How does an antibody grip a surface that is part oil and part charge? This site on a bacterial inclusion body protein sets hydrophobic strands beside loops bearing amides, acids and exposed backbone. Covering the first sheds water favorably, while covering the second costs hydrogen bonds that need replacing.

Target: MGNEINVLIVVDVEGALASGDLNSNVYLIDTNKFFGSYNEGQEELVTTCSDGQIIVWSVASINPGDDVEITDFTGQMIDQKICVPSQSTIVTGATVWSGRVESQGSIAKYQYSCVLSFDGKAMTFDPFLNVTN

Starting antibody Fv: VH: DVQLQESGPSLVKPSQTLSLTCSVTGDSITSSAWSWIRKFPGNRLEYMGYVKDKRKIFYNPSLKSRISITRDTSKNQYYLDLNSVTTEDTATYYCANNSRFYWGQGTLVTVSA VL: DIVLTQSPATLSVTPGNSVSLSCRASQSVLLLLHWYQQKSHESPRLLIKFALVVVSGIPSRFSGSGSGTDFTLSINSVETEDFGMYFCQQQLQKHITFGGGTKLEIK

Co-folded model of the target and the binder:
């Protein structure tokens, strides 16, 4: 308890496909606090964490029956090895990505890009990991 | 503002088809999945299904082949047809969009002889 | 199908006291769980979305907690307008399901 942060990426798949803009059609929700995409137009989606915590990412469509999955993580968070998520299958077919925050005590905001796949297409949005202590 | 409004008969005889219309204003029905939900006496809610387009439809397995949900994009309306009704189909019927959390006002349909 | 079990079925409370309503899912629904209030002759009113997020315009005495399979709706200092039915709903699967409801009534 307390050492994991669960982050849920919620996607309006239909909105993203119609507009070509995933950033306006994605929400981040985490067990420490809620951050929303502003449709919703918000450019900066942030998860706040501490060095040493494990972050668990999952994704779902807001619409029933639309499949969506995370296929990759890139960006500053990955390049600086602050948190390098790897895919795993948890109980009964649910797939998550998890990684440990290893900022070596640094306090900073690290950009990353999350690649989502739905309906045969790939789209990317660009959230942040804000490491505090 | 988006509004959903149910219309149709309030009384249907057993073995007939219950047919309802949902009229949607303030949003296009081509851009999302549109649902029917019913509430039975005794406050049990049952999700009936959704329509997105002809190929992206879901029906609750308990309703099997009795249910049809269709849409008419030129009228911005979608429809519920429930065949071979019995008194157990008496309920308040709602149209809804669960992605955007919209609900209609609901319409009570009574099935009785 | 994902079964949502709400407890208690009926909860009698004196206004001013605090209550917690439980919703348990038969399998993980992540955070894709919503809470509704429904009063007689009204449509369901969304209170909490995604387990944790209080909807704009809902009084601050309402809060949601939990993830996965165990969820709680909390009402601090219940007011007379809060009496009615409360439902949880999962949205992980095509077959959306609802809990059986908790009736909140005056003691």
């Amino acid at each position: 308890m307390g050492n994991e942060i669960n982050v849920l990426i919620v996607v309006d798949v239909e909105g993203a496909l119609a507009s070509g803009d995933l950033n306006s059609n994605v929400y981040l929700i985490d067990t420490n606090k809620f951050f929303g995409s502003y449709n919703e137009g918000q450019e900066e989606l942030v998860t706040t964490c501490s060095d040493g915590q494990i972050i668990v990412w999952s994704v779902a469509s807001i619409n029933p029956g639309d499949d969506v999955e995370i296929t990759d993580f890139t960006g500053q968070m990955i390049d600086q090895k602050i948190c390098v998520p790897s895919q795993s299958t948890i109980v009964t077919g649910a797939t998550v990505w998890s990684g440990r925050v290893e900022s070596q005590g640094s306090i900073a905001k690290y950009q990353y890009s999350c690649v989502l796949s739905f309906d045969g297409k790939a789209m990317t949005f660009d959230p942040f990991l804000n490491v505090t202590n | 503002d988006v509004q959903l409004q149910e219309s149709g008969p309030s009384l249907v005889k057993p073995s007939q088809t219950l047919s309802l219309t949902c009229s949607v204003t303030g949003d296009s029905i081509t851009s999302s999945a549109w649902s029917w939900i019913r509430k039975f006496p005794g406050n049990r809610l049952e999700y009936m299904g959704y329509v997105k387009d002809k190929r992206k439809i879901f029906y609750n397995p308990s309703l099997k082949s009795r249910i049809s949900i269709t849409r008419d994009t030129s009228k911005n309306q979608y429809y519920l047809d429930l065949n071979s009704v019995t008194t157990e189909d008496t309920a308040t019927y709602y149209c809804a969009n669960n992605s955007r959390f919209y609900w209609g006002q609901g319409t009570l349909v009574t099935v009785s002889a | 199908d994902i079964v949502l079990t709400q407890s208690p079925a009926t909860l009698s409370v004196t206004p001013g006291n605090s209550v917690s309503l439980s919703c348990r899912a038969s399998q993980s629904v992540l955070l894709l769980l919503h809470w509704y209030q429904q009063k007689s002759h009204e449509s369901p009113r969304l209170l909490i979305k995604f387990a944790l997020v209080v909807v704009s315009g809902i009084p601050s005495r309402f809060s949601g907690s939990g993830s996965g399979t165990d969820f709680t709706l909390s009402i601090n200092s219940v007011e007379t307008e809060d009496f009615g039915m409360y439902f949880c709903q999962q949205q992980l699967q095509k077959h959306i399901t609802f809990g059986g409801g908790t009736k909140l009534e005056i003691k």

Numbering runs sequentially along each chain. Binder residues carry VH or VL, and all others belong to the target. Every structure and binding change here comes from computer prediction, not experiment. Each variant is built on the best design so far and compared with it.

VL L32 rests against target L8 and A60. Is VL L32F predicted to be better, worse or a tie? Far worse. No reliable pose emerges, so there are no new contacts to explain why. Leucine stays.

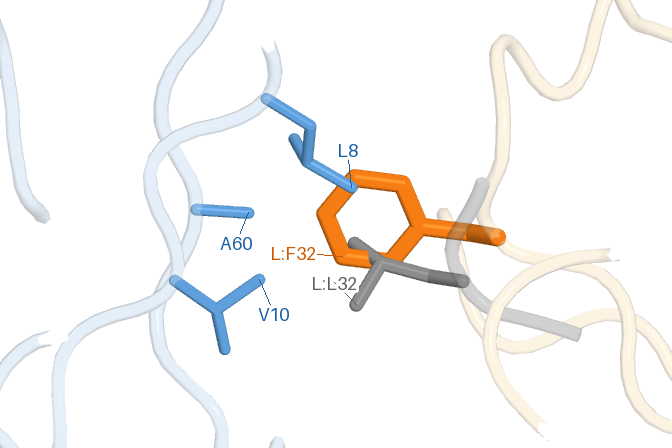
VL L32F near target L8, V10 and A60, with the old side chain gray, the new one orange and target residues blue. These views use one predicted model apiece and draw its polar contacts as dashes; the text counts only contacts that most of the models share.

VL L52 grazes target I29, D30 and T31. Suppose it becomes histidine: would VL L52H make a poorer binder? No, one predicted to be about as good. Histidine hydrogen-bonds to the D30 backbone, perhaps only repaying the cost of displacing water. The mutation is left behind.

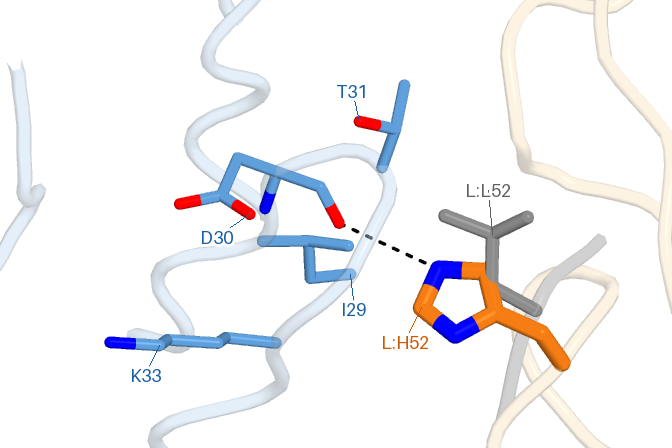
VL L52H beside target I29, D30 and T31.

VH A33 just reaches target N63. What does VH A33S do to predicted binding? It improves it. The added hydroxyl hydrogen-bonds to N63, plausibly giving that amide a partner for very little extra bulk. This becomes the best design so far.

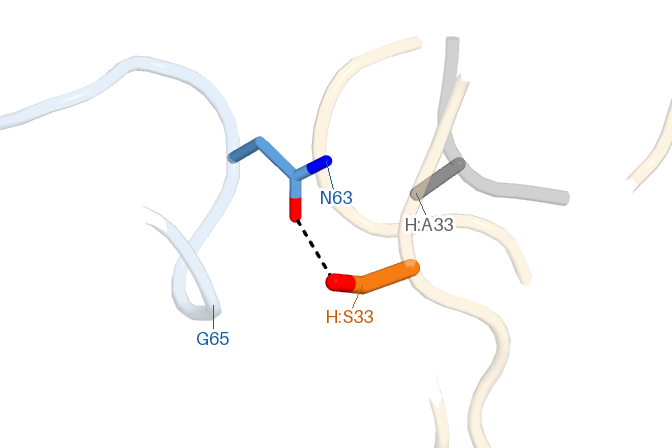
VH A33S beside target N63 and G65.

Now VH S33 bonds to N63, and VL S28 brushes target V91. Does VH S33K+VL S28Q disrupt association? No, predicted association is essentially unaffected. Lysine forms salt bridges with E14 and D66 and hydrogen-bonds to the P64 backbone, while glutamine finds no lasting partner. Gains may offset losses, but we cannot separate the mutations, and neither is kept.

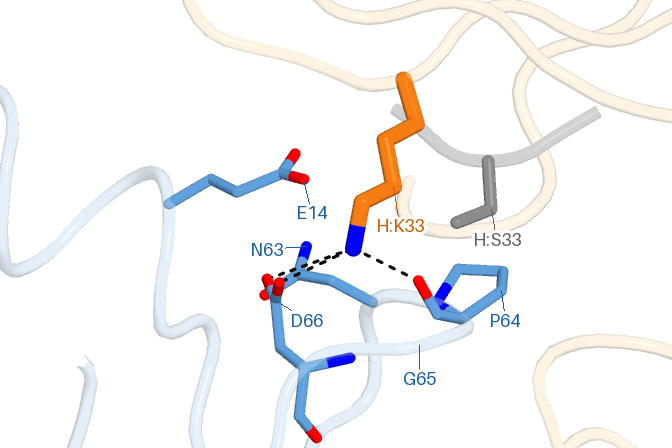
VH S33K among target E14, N63, P64 and D66.

VL L32 still lies against L8 and A60. With VH S33 in place, is VL L32F better, worse or level? Far worse, by prediction. This time the ring is placed against the same residues, so the contacts alone do not explain the drop. A rigid ring may fit this spot less well than leucine, which stays.

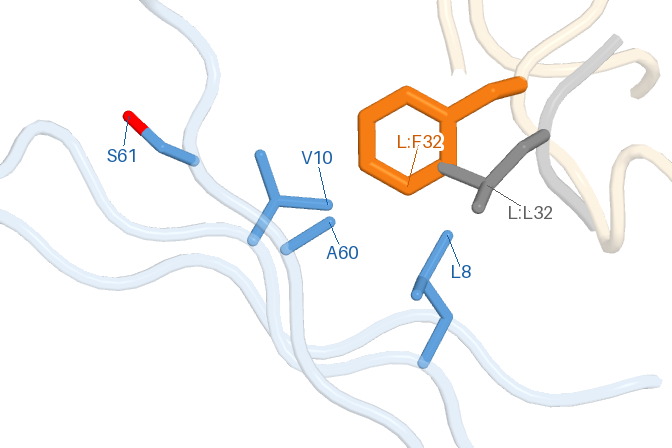
VL L32F near target L8, V10, A60 and S61.

VL L30 covers target V91 and V96. Would VL L30Y weaken the binder? Yes, it is predicted to. Tyrosine keeps V96 but trades V91 for V56, which suggests that leucine better matches the original pair of valines. We keep leucine.

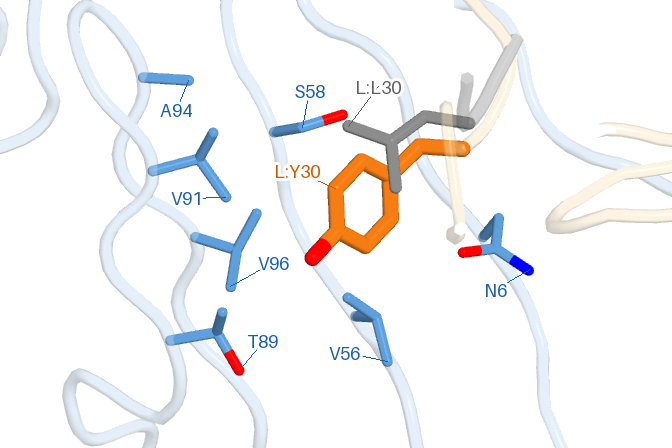
VL L30Y with target V56, V91 and V96.

Consider an isomer for VL L32, the partner of L8 and A60. How does VL L32I affect predicted binding? It impairs it, and is dropped. Isoleucine has the same neighbors and similar hydrophobicity but branches closer to the backbone, so shape probably matters here.

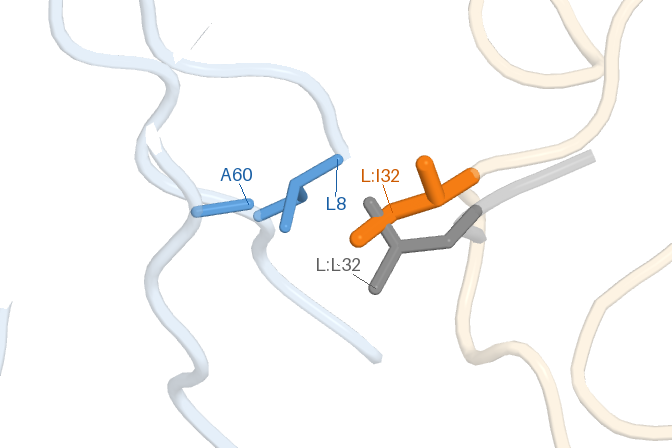
VL L32I against target L8 and A60.

VL Q27 hydrogen-bonds to the backbone of target T92, and VL L31 spans N6, L8, I29 and T31. Does VL Q27Y+VL L31N disrupt association? Yes, severely in the prediction. Tyrosine leans on T92 without the hydrogen bond, and asparagine only skims L8 and I29. Lost hydrophobic cover is a likely cause, though either mutation could contribute. Both are discarded.

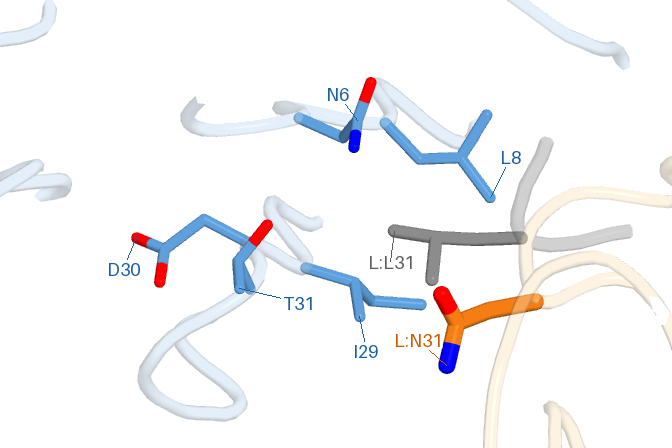
VL L31N near target N6, L8, I29 and T31.

Take VL L31 alone, with that same spread from N6 to T31. Where does VL L31Y land: ahead, behind or even? It is predicted to fall behind. Tyrosine holds L8 and I29 but gives up N6 and T31, so a larger side chain apparently need not cover more. Leucine remains.

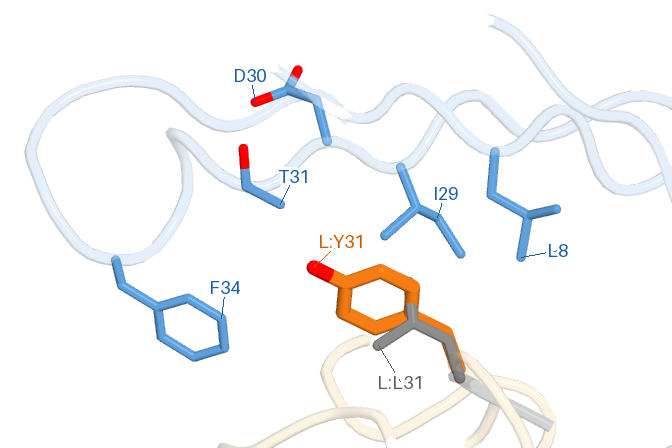
VL L31Y near target L8, I29 and T31, with the old binder laid onto the new pose.

VL I96 has no consistent contact with the target. Would VL I96Y give a poorer binder? No, a better one is predicted. Tyrosine reaches P64, and VL K94 gains a salt bridge with D67. Aromatic rings sit well against proline, so the longer side chain probably fills unused space. We carry it forward.

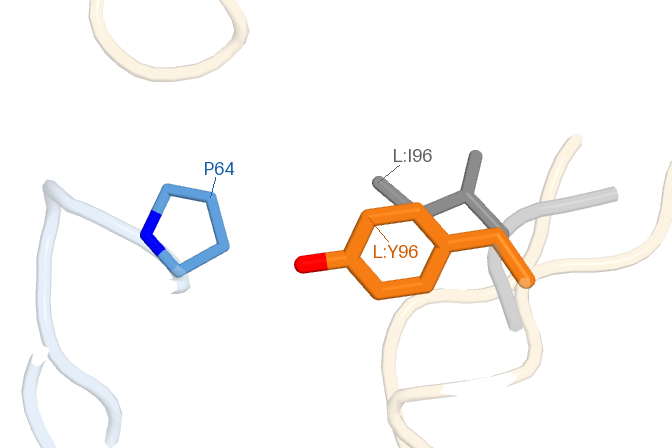
VL I96Y beside target P64.

VH S32 lightly touches target N63, while VH S99 presses against I62 and N63. What happens to predicted binding with VH S32G+VH S99G? It improves. The VH G32 backbone hydrogen-bonds to E14, and VH G99 only grazes I62, N63 and P64. VH S33 gives up its bond to N63 and settles against P64. Removing side chains may let the loops seat more comfortably, though neither glycine can be credited alone. Both join the best design so far.

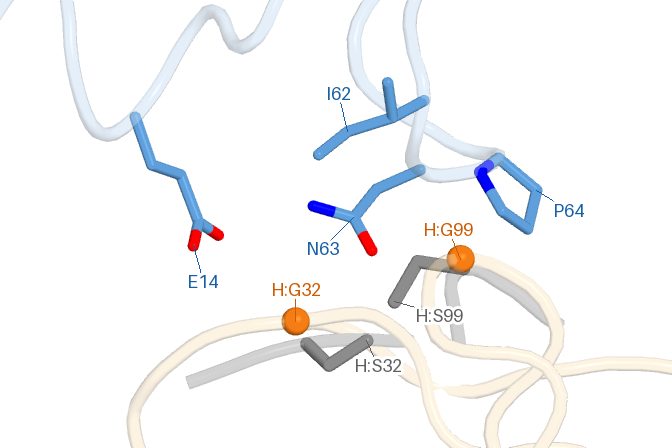
VH S32G+VH S99G around target E14, I62, N63 and P64.

In this new setting, VL L32 still meets L8 and A60. Does VL L32Y disrupt association? Yes, predicted association weakens. Tyrosine keeps both neighbors and adds a hydrogen bond to the V59 backbone, but VL Q27 loses its bond to T92. As with phenylalanine and isoleucine, a mismatch in shape seems likely, and leucine stays.

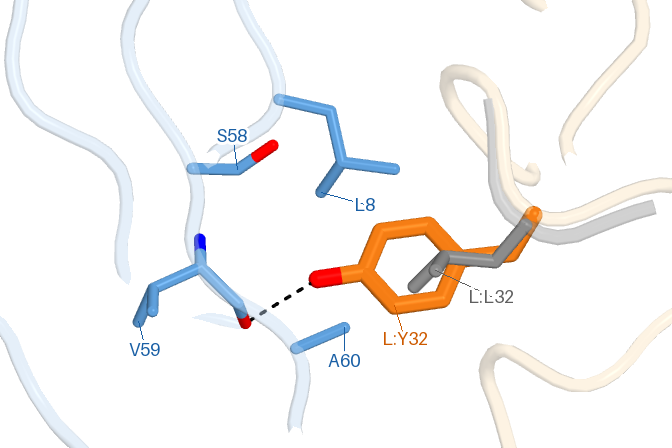
VL L32Y near target L8, V59 and A60.

VH N98 lies against target P64. Is VH N98D a gain, a loss or a tie? The prediction is roughly a tie. Aspartate keeps the P64 contact, while VH S33 shifts its hydrogen bonding from P64 to N63. The similar outline may matter more here than the charge. We retain asparagine.

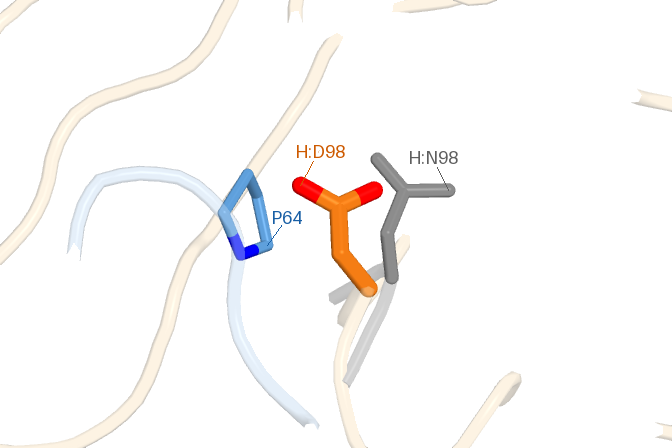
VH N98D beside target P64.

Return to VL L30, lying over V91 and V96. Would VL L30N make a poorer binder? Yes, a far poorer one is predicted. Asparagine hydrogen-bonds to S58 but leaves the valines, and nearby VL residues lose their hold on T92, V91 and N6. Together with the tyrosine result, this suggests that a well-fitted aliphatic side chain steadies the whole loop. The mutation is set aside.

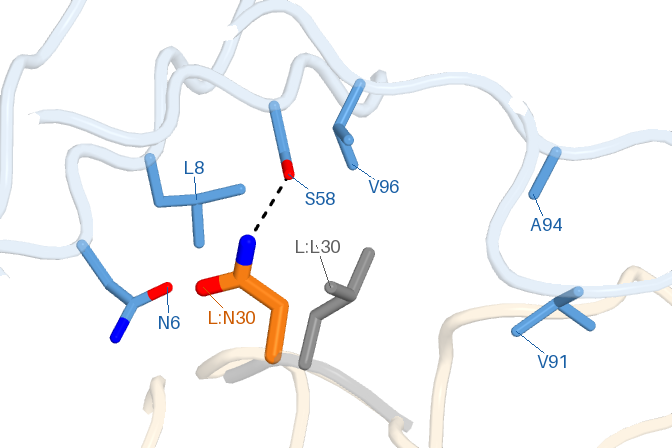
VL L30N near target S58, V91 and V96.

VH S33 now touches P64 and hydrogen-bonds to its backbone, while VL L31 spans N6, L8, I29 and T31. What does VH S33Y+VL L31S do to predicted binding? It impairs it greatly. Tyrosine makes hydrogen bonds with G65 and D66, but serine retains only I29. The pose shifts, parting VH G32 from E14 and VH Y50 from P64 and G65. Added bulk, lost hydrophobic cover or both could be responsible, and neither mutation is kept.

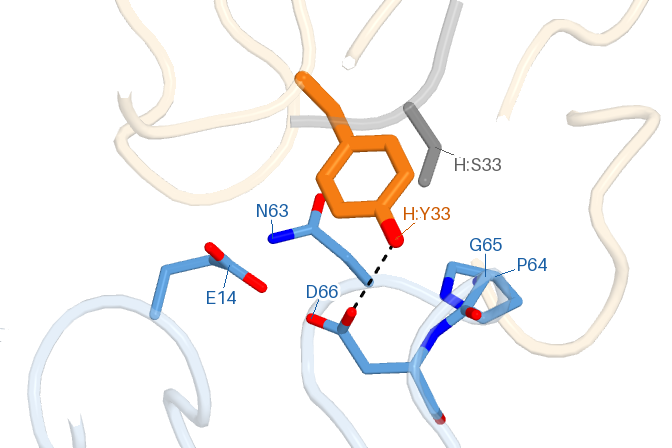
VH S33Y among target N63, P64, G65 and D66.

VH Y50 lies across target P64 and G65, hydrogen-bonding to the G65 backbone. Does VH Y50N disrupt association? Yes, the prediction is weaker. Asparagine scarcely reaches P64, presumably being too short to replace either the ring's surface or its hydroxyl. Tyrosine stays.

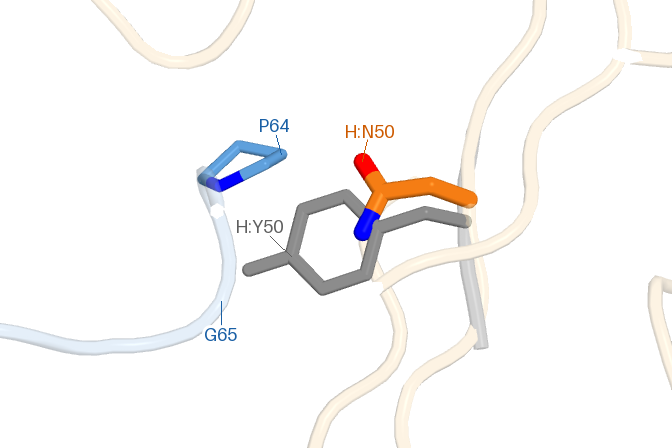
VH Y50N beside target P64 and G65.

The best design overall carries VH S32G+VH A33S+VH S99G+VL I96Y. Its modelled interface is confident, and its predicted binding is far better than that of the starting design.

Final design: VH: DVQLQESGPSLVKPSQTLSLTCSVTGDSITSGSWSWIRKFPGNRLEYMGYVKDKRKIFYNPSLKSRISITRDTSKNQYYLDLNSVTTEDTATYYCANNGRFYWGQGTLVTVSA VL: DIVLTQSPATLSVTPGNSVSLSCRASQSVLLLLHWYQQKSHESPRLLIKFALVVVSGIPSRFSGSGSGTDFTLSINSVETEDFGMYFCQQQLQKHYTFGGGTKLEIK

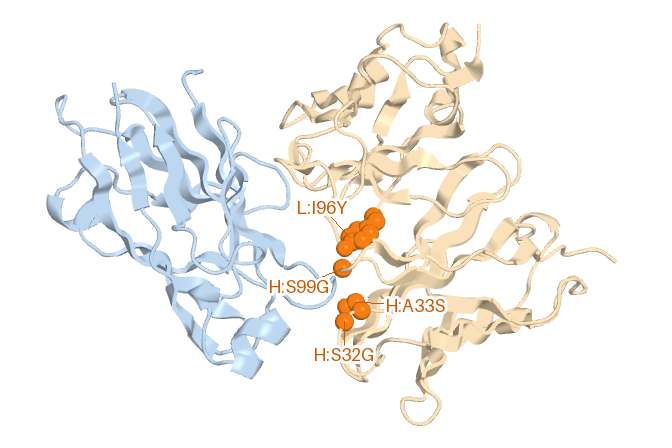
The final complex, with the target pale blue, the binder pale orange and side chains that differ from the start as orange spheres.

So what does this target want? On its hydrophobic face, the predictions favor leucines: VL L30 over V91 and V96, VL L31 over L8 and I29, and VL L32 against L8 and A60. VL F50, VL L52 and VL V53 extend that cover across V10, I29 and F34, although of these only VL L52 is varied here.

Around target P64, the predictions favor tyrosines at VH 50 and VL 96, serine at VH 33, and glycines, taken together, at VH 32 and VH 99. The acids E14 and D66 meet VH K52, with VH K56 also pairing with D66, though these lysines are untested.

The predictions argue against replacing the leucines at VL 30 to 32 with rings, changing the branching at VL 32, or putting a small polar residue at VL 30, at VH 50 or, less certainly, at VL 31. A new hydrogen bond or salt bridge is no guarantee of a predicted gain, particularly when it comes at the cost of a good hydrophobic fit.